The target is stage V sporulation protein S from Erysipelotrichales, or possibly one domain of it. The site is a helix together with its neighboring strands and loops, and the design is a helical minibinder of 74 residues.

Target sequence: MKNGNKVMKITKGVIRTEEGIQDIPAYVTKCSSSLMHFLEEGSTVTIKAMGNRAIANTMKTIARAGKLLETENKILEISTPVFILEKIADTDSELAVFNINVSVR

Starting binder: DFEEEFLEDLVEIAKRYPNVKFFAVLFKFLRKNSDDDDDVNSLLLKLAEKFSKSSISFSEEDLISEFKSVFSSS

This is the structural model for those sequences.
């Protein structure tokens, strides 16, 4: 039985510091761990990503989660991706955000 | 290096989720976000080759046809 839906935002995996833009260590591993946590609870997950690097990180995250679920004899189910227009806070502008739904069959 | 890892991740997804339309729609979005269509088209061709060499359940012809259909619609 599924416990409802969770939303994950996956980014290009960087942070701004005083020394400039730096990679977040083990970002894909951290994303995969969070996704597995929600899936093991029985939740479905909507992953949101903006830009090609974030989309690539989403694919890496899903591939890793799928491999981990296979070792438990579980199958990851993945929707066809869609872009959804989302409003940028405090502006009239909208951006197309990549959305993909994942669950365990 | 990054591209190769990305393509291998897509192959792993395809082994578990052999839906050719998923990949065609994915690459349409990558192309829309890219300033250089040739880079994305090159990735698509490399992906098709990797699918052909892997035991992916849909054929290379199906993949290419679906990608052409997705990219040629305006």
């Amino acid at each position: 039985m599924k416990n409802g839906n969770k939303v994950m935002k996956i980014t290009k995996g960087v942070i701004r510091t005083e020394e400039g833009i730096q990679d977040i260590p083990a970002y894909v591993t951290k994303c995969s761990s969070s996704l597995m946590h929600f899936l093991e609870e029985g939740s479905t997950v909507t992953i949101k990503a903006m830009g090609n690097r974030a989309i690539a990180n989403t694919m890496k995250t899903i591939a890793r989660a799928g491999k981990l679920l296979e070792t438990e004899n579980k199958i990851l189910e993945i929707s066809t991706p869609v872009f959804i227009l989302e409003k940028i806070a405090d502006t009239d502008s909208e951006l197309a955000v990549f959305n993909i739904n994942v669950s365990v069959r | 290096d990054f591209e190769e890892e990305f393509l291998e991740d897509l192959v792993e997804i395809a082994k578990r989720y052999p839906n050719v339309k998923f990949f065609a729609v994915l690459f349409k979005f990558l192309r829309k976000n890219s300033d250089d269509d040739d880079d994305v088209n090159s990735l698509l061709l490399k992906l098709a080759e990797k699918f052909s060499k892997s035991s992916i359940s849909f054929s290379e012809e199906d993949l290419i046809s679906e990608f052409k259909s997705v990219f040629s619609s305006s």

All structures and binding outcomes here come from computation, not measurement. Every change is in the binder. Each mutant is made from, and compared with, the best design so far, called the reference.

## Mutant 1: E5Q and E12M

In binder helix 1, E5 forms a salt bridge with target K60, and E12 grazes target A63 and K67. The model predicts essentially unaltered binding, so the reference stays. Q5 hydrogen bonds to K60 and M12 lies against K67, apparently an even trade.

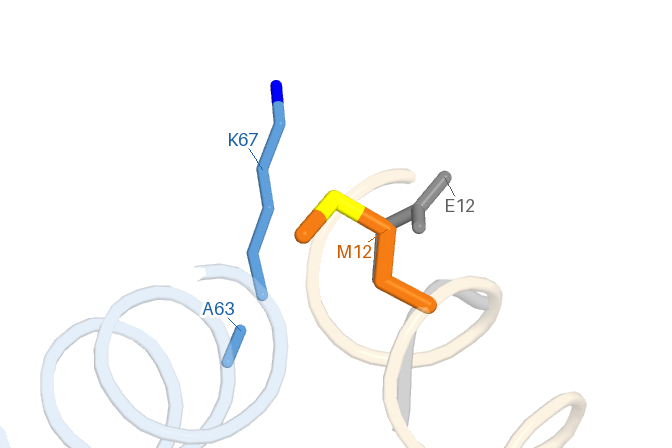
E12M near target A63 and K67, with the old side chain gray, the new one orange and target residues blue. Dashes in these pictures mark polar contacts in a single prediction; some don't hold up in repeat predictions, and the text doesn't count them.

## Mutant 2: F2E and F29A

F2 in helix 1 rests on target R53, A56 and K60, while F29 in helix 2 covers target P81, V82, F83 and F98. The computed call is neutral, and neither change is kept. E2 pairs with R53, and A29 still reaches F83 and F98. The binder's D9 loses its salt bridge to target K60, so gains and losses may cancel.

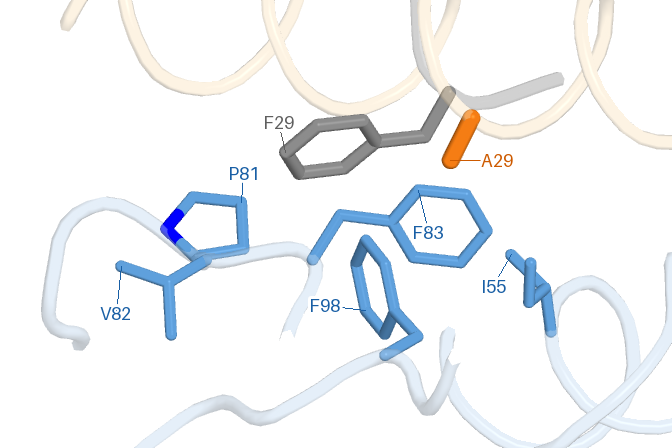
F29A with target I55, P81, V82, F83 and F98.

## Mutant 3: L26W

L26 in helix 2 sits against target M59 and F98. With tryptophan here, the predicted verdict is severe impairment, and the change is dropped. No reliable complex emerges, probably because the indole is too bulky for a space that fits leucine.

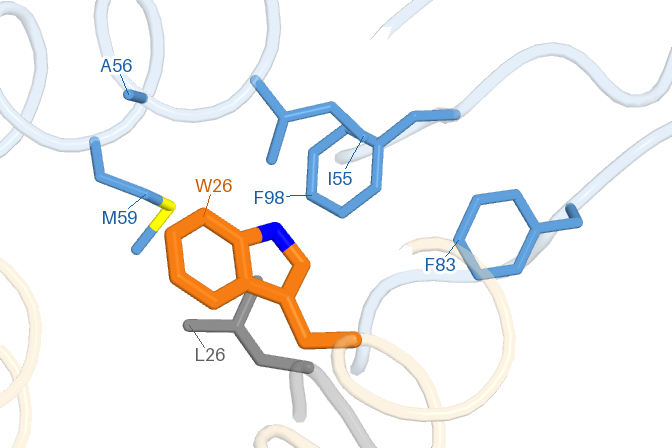
L26W with target I55, A56, M59, F83 and F98.

## Mutant 4: R16M and N19F

R16 in helix 1 lies along target G66 and K67 and pairs with target E70. The binder's loop residue N19 has no lasting contact. Predicted binding is far weaker, so the reference stands. The model cannot place this mutant confidently. Methionine cannot make the salt bridge, but phenylalanine could also disturb the loop.

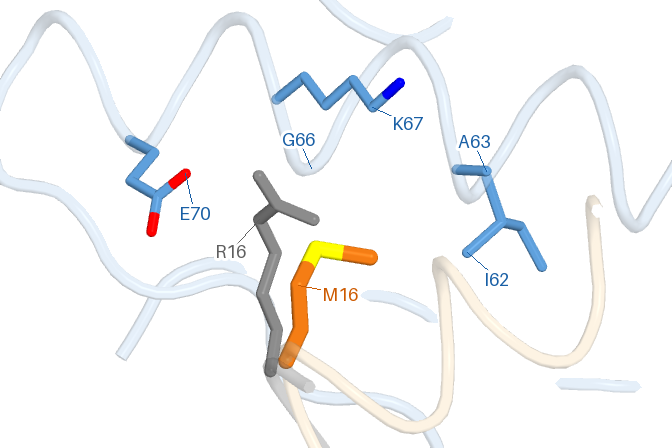
R16M with target A63, G66, K67 and E70.

## Mutant 5: E12P and L30F

E12 skims target A63 and K67. L30 in helix 2 touches target N52 and I55, and its backbone hydrogen bonds to N52. This variant is expected to bind less avidly and is discarded. F30 keeps those contacts, but P12 makes none, and the binder's R16 slips off target G66 and K67. Proline distorting helix 1 is a plausible cause.

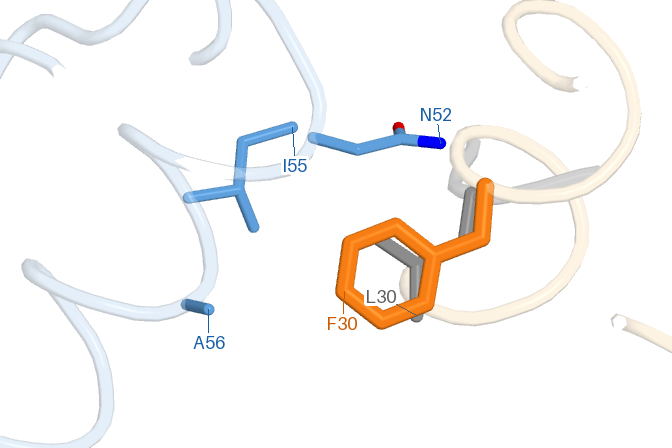
L30F with target N52, I55 and A56.

## Mutant 6: F22L and L30K

F22 in helix 2 nestles among target M59, I78, P81 and I100, and L30 meets target N52 and I55. The model reports greatly impaired binding, and both changes are dropped. The docking is uncertain. Either a smaller side chain in the hydrophobic patch or a charge beside I55 could be responsible.

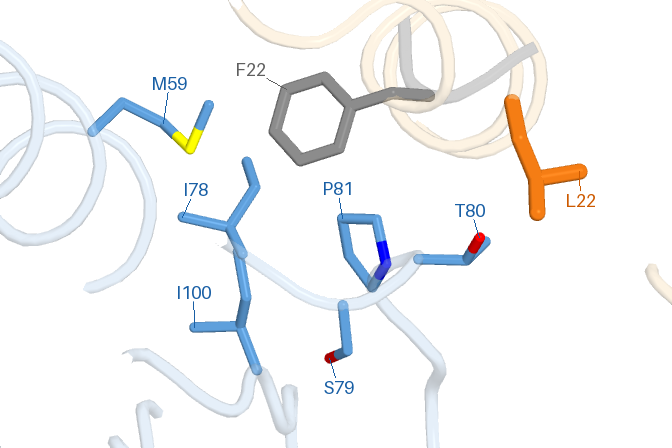
F22L with target M59, I78, P81 and I100.

## Mutant 7: E5K

This change reverses the charge of E5, the salt bridge partner of target K60. Its computed effect is neutral, and the reference stays. K5 finds no steady partner, suggesting that this salt bridge contributes little.

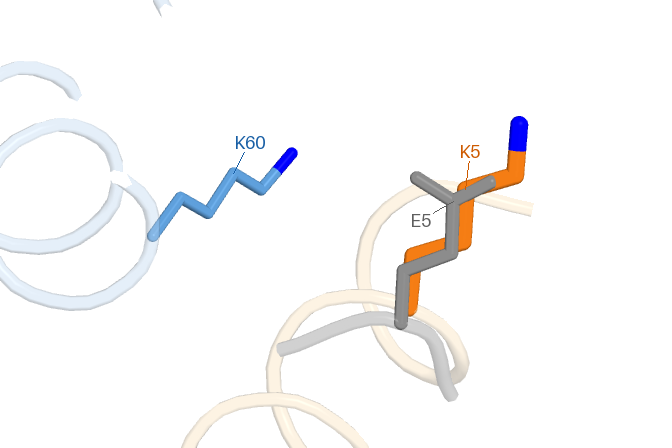
E5K with target K60.

## Mutant 8: I13V and F22L

I13 in helix 1 fits against target M59, I62 and A63, and F22 shares M59 while reaching target I78, P81 and I100. With both changes, binding is predicted to suffer badly, so neither is kept. There is no dependable structure. Shrinking two side chains around M59 may leave the interface underfilled.

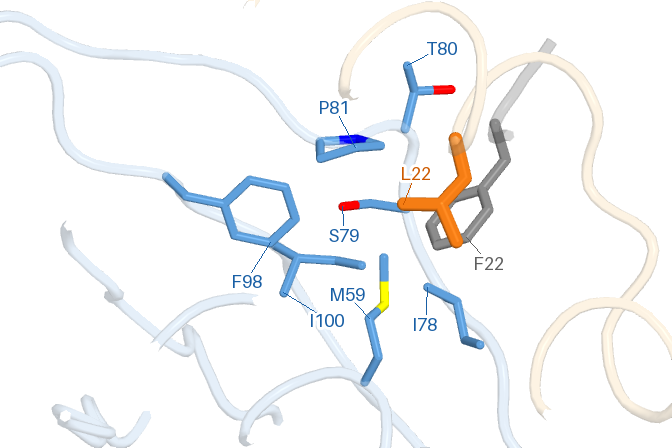
F22L with target M59, I78, P81, F98 and I100.

## Mutant 9: I13Y and S34G

I13 contacts target M59, I62 and A63, and the binder's loop residue S34 just brushes target N52. The computed call is much weaker binding, and the reference stands. No binding mode is trustworthy. Tyrosine may crowd the target helix, though glycine could also loosen the loop.

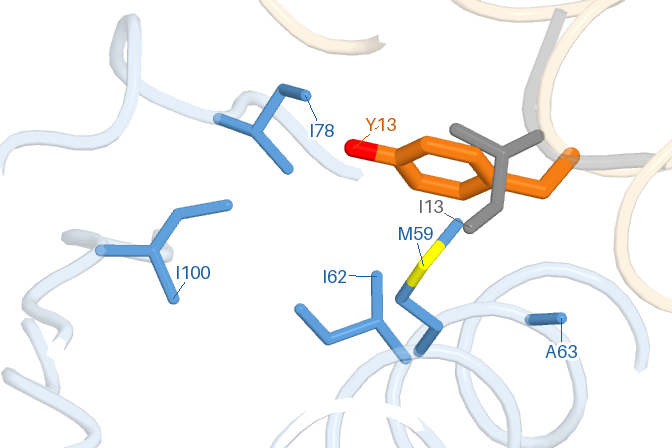
I13Y with target M59, I62, A63, I78 and I100.

## Mutant 10: R16Y and Y17M

R16 touches target G66 and K67 and pairs with E70. In the following binder loop, Y17 leans on target I78 and hydrogen bonds to its backbone. The variant is predicted to bind about as well as the reference and is not adopted. Y16 covers target G66, L76 and I78, while M17 keeps only the packing on I78. Added nonpolar contact may offset the lost polar bonds, so the E70 salt bridge appears replaceable.

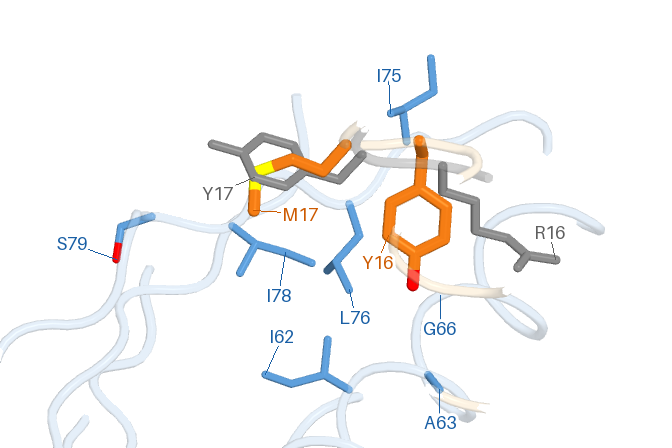
R16Y and Y17M with target G66, L76 and I78.

## Mutant 11: F2E

F2, which rests on target R53, A56 and K60, now changes alone. The model predicts improved binding, and this mutant becomes the reference. E2 holds no steady contact, so the contacts do not explain the gain. Glutamate may suit the helix's N-terminus or the nearby positive target residues. In hindsight, F29A probably cancelled this benefit in mutant 2.

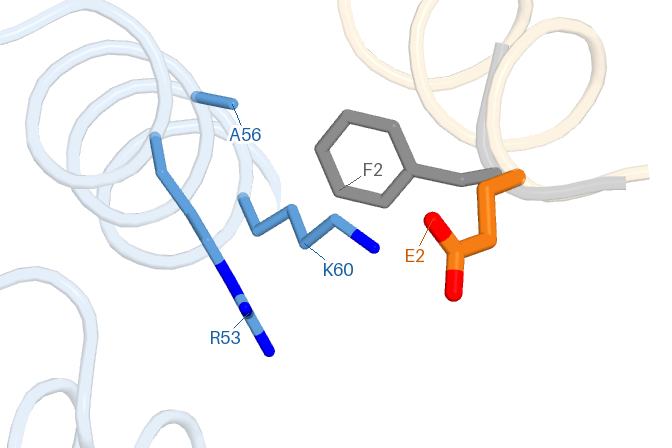
F2E with target R53, A56 and K60.

## Mutant 12: I13M and F29L

I13 meets target M59, I62 and A63, and F29 spans target P81, V82, F83 and F98. The computed call is strongly unfavorable, and the pair is dropped. The complex cannot be modelled confidently. Both replacements are hydrophobic, so shape probably matters. Since alanine was tolerated at 29 alongside F2E, lost bulk there is an insufficient explanation.

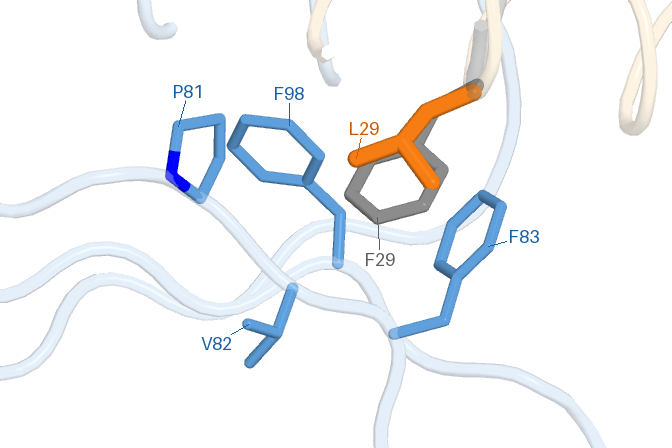
F29L with target P81, V82, F83 and F98.

## Mutant 13: F22L and F29L

F22 touches target M59, I78 and P81, and F29 extends from P81 to target V82, F83 and F98. With both rings replaced, the predicted verdict is major impairment, and the reference stays. Again no reliable complex forms. F22L is common to three such results, which suggests that the ring matters, though it is never changed alone.

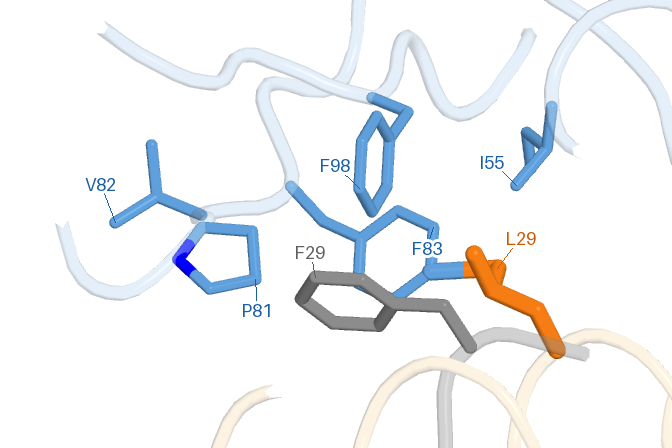
F29L with target I55, P81, V82, F83 and F98.

## Mutant 14: Y17H and S42R

Y17 packs against target I78 and bonds to its backbone, while S42 in helix 3 has no stable target contact. Predicted binding is stronger, and both changes enter the reference. H17 keeps the packing without the hydrogen bond, and R42 makes no steady contact. Nothing in these contacts accounts for the gain or assigns it to either change.

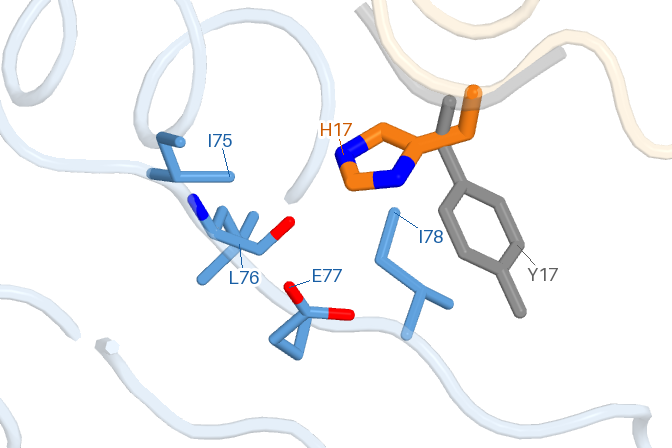
Y17H with target I75, L76, E77 and I78.

## Mutant 15: K28V and D37K

Neither K28 in helix 2 nor D37 in helix 3 steadily touches the target. This variant is expected to bind more avidly and becomes the reference. The new residues also stay off the target. Elsewhere, binder H17 gains target L76, binder L26 leaves target M59, and binder F29 leaves target P81 and V82. The benefit may be indirect, through how the helices settle.

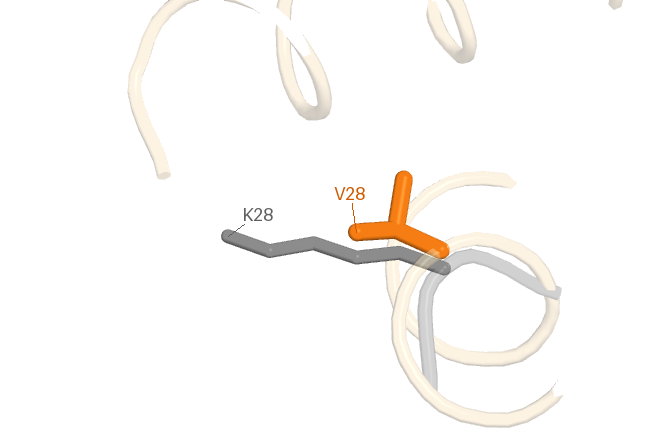
K28V, with no target residue near enough to draw.

## Mutant 16: V25H and L30Q

In helix 2, V25 lies on target T80 and P81, and L30 on target N52 and I55. The model predicts heavily impaired binding, so neither change is kept. H25 retains both contacts, but Q30 scarcely reaches its partners. Together with L30K, this hints that position 30 needs a nonpolar side chain, although histidine may share the blame.

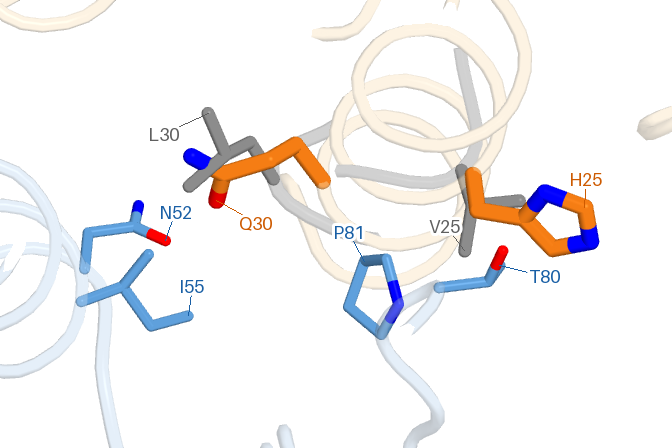
V25H and L30Q with target N52, I55, T80 and P81.

## Mutant 17: D9A and K50R

D9 in helix 1 packs and forms a salt bridge with target K60, while K50 in helix 3 has no lasting contact. The computed call is favorable, and both changes carry forward. A9 still touches K60, and R50 stays off the target. Binder F22 regains target I100, and binder L26 regains target M59. Alanine may steady the helix and allow closer packing, but its effect is not separable from K50R.

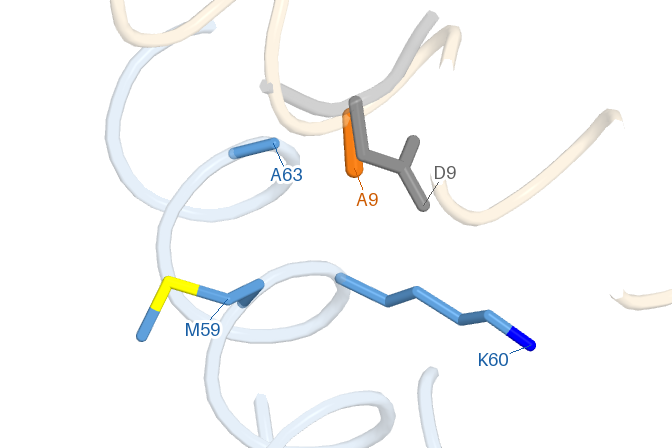
D9A with target M59, K60 and A63.

## Mutant 18: I13T and R16K

I13 contacts target M59, I62 and A63, and R16 contacts target G66, K67 and E70. With these changes, the predicted verdict is impairment, and the reference stands. T13 reaches only M59, and K16 keeps only the E70 salt bridge. Reduced packing along the target helix is the likely cost.

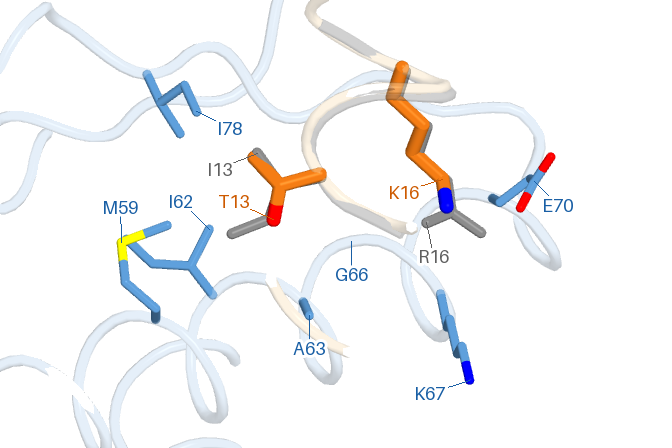
I13T and R16K with target M59, I62, A63, G66, K67 and E70.

## The resulting design

The best design is mutant 17, carrying F2E, D9A, Y17H, K28V, D37K, S42R and K50R. It is predicted to bind far better than the start, with a confidently modelled interface in which binder H17 hydrogen bonds to the backbone of target L76.

Final binder: DEEEEFLEALVEIAKRHPNVKFFAVLFVFLRKNSDDKDDVNRLLLKLAERFSKSSISFSEEDLISEFKSVFSSS

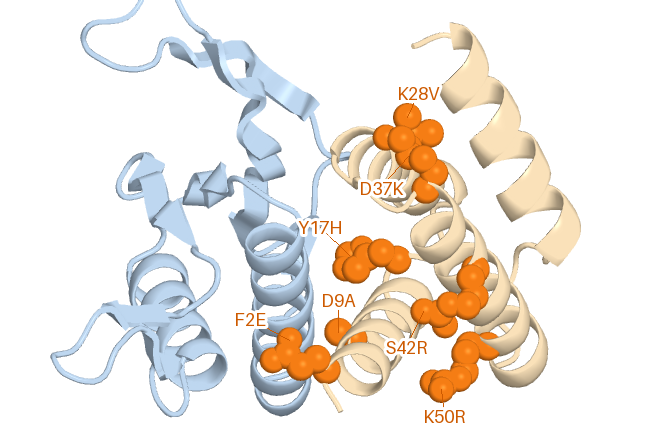
The final complex, with the target pale blue, the binder pale orange and side chains that differ from the start as orange spheres.

## What the target wants

The predictions favor a closely fitted hydrophobic core. Binder F6, L10, I13, F22 and L26 surround target M59, while binder V25, F29 and L30 extend the cover to target P81, F83 and I55. The best-supported choices are isoleucine at 13, phenylalanine at 22 and 29, leucine at 26 and a nonpolar residue at 30. Of these, only position 26 is tested alone, and positions 6 and 10 are untested.

The rim is more permissive. Position 16 accepts arginine, or tyrosine alongside Y17M, and the salt bridges to target K60 appear dispensable. The models prefer glutamate at 2 and, with their partner changes, alanine at 9 and histidine at 17. They argue against extra bulk at 26, resizing 13 or 22, polar side chains at 30 and proline within helix 1.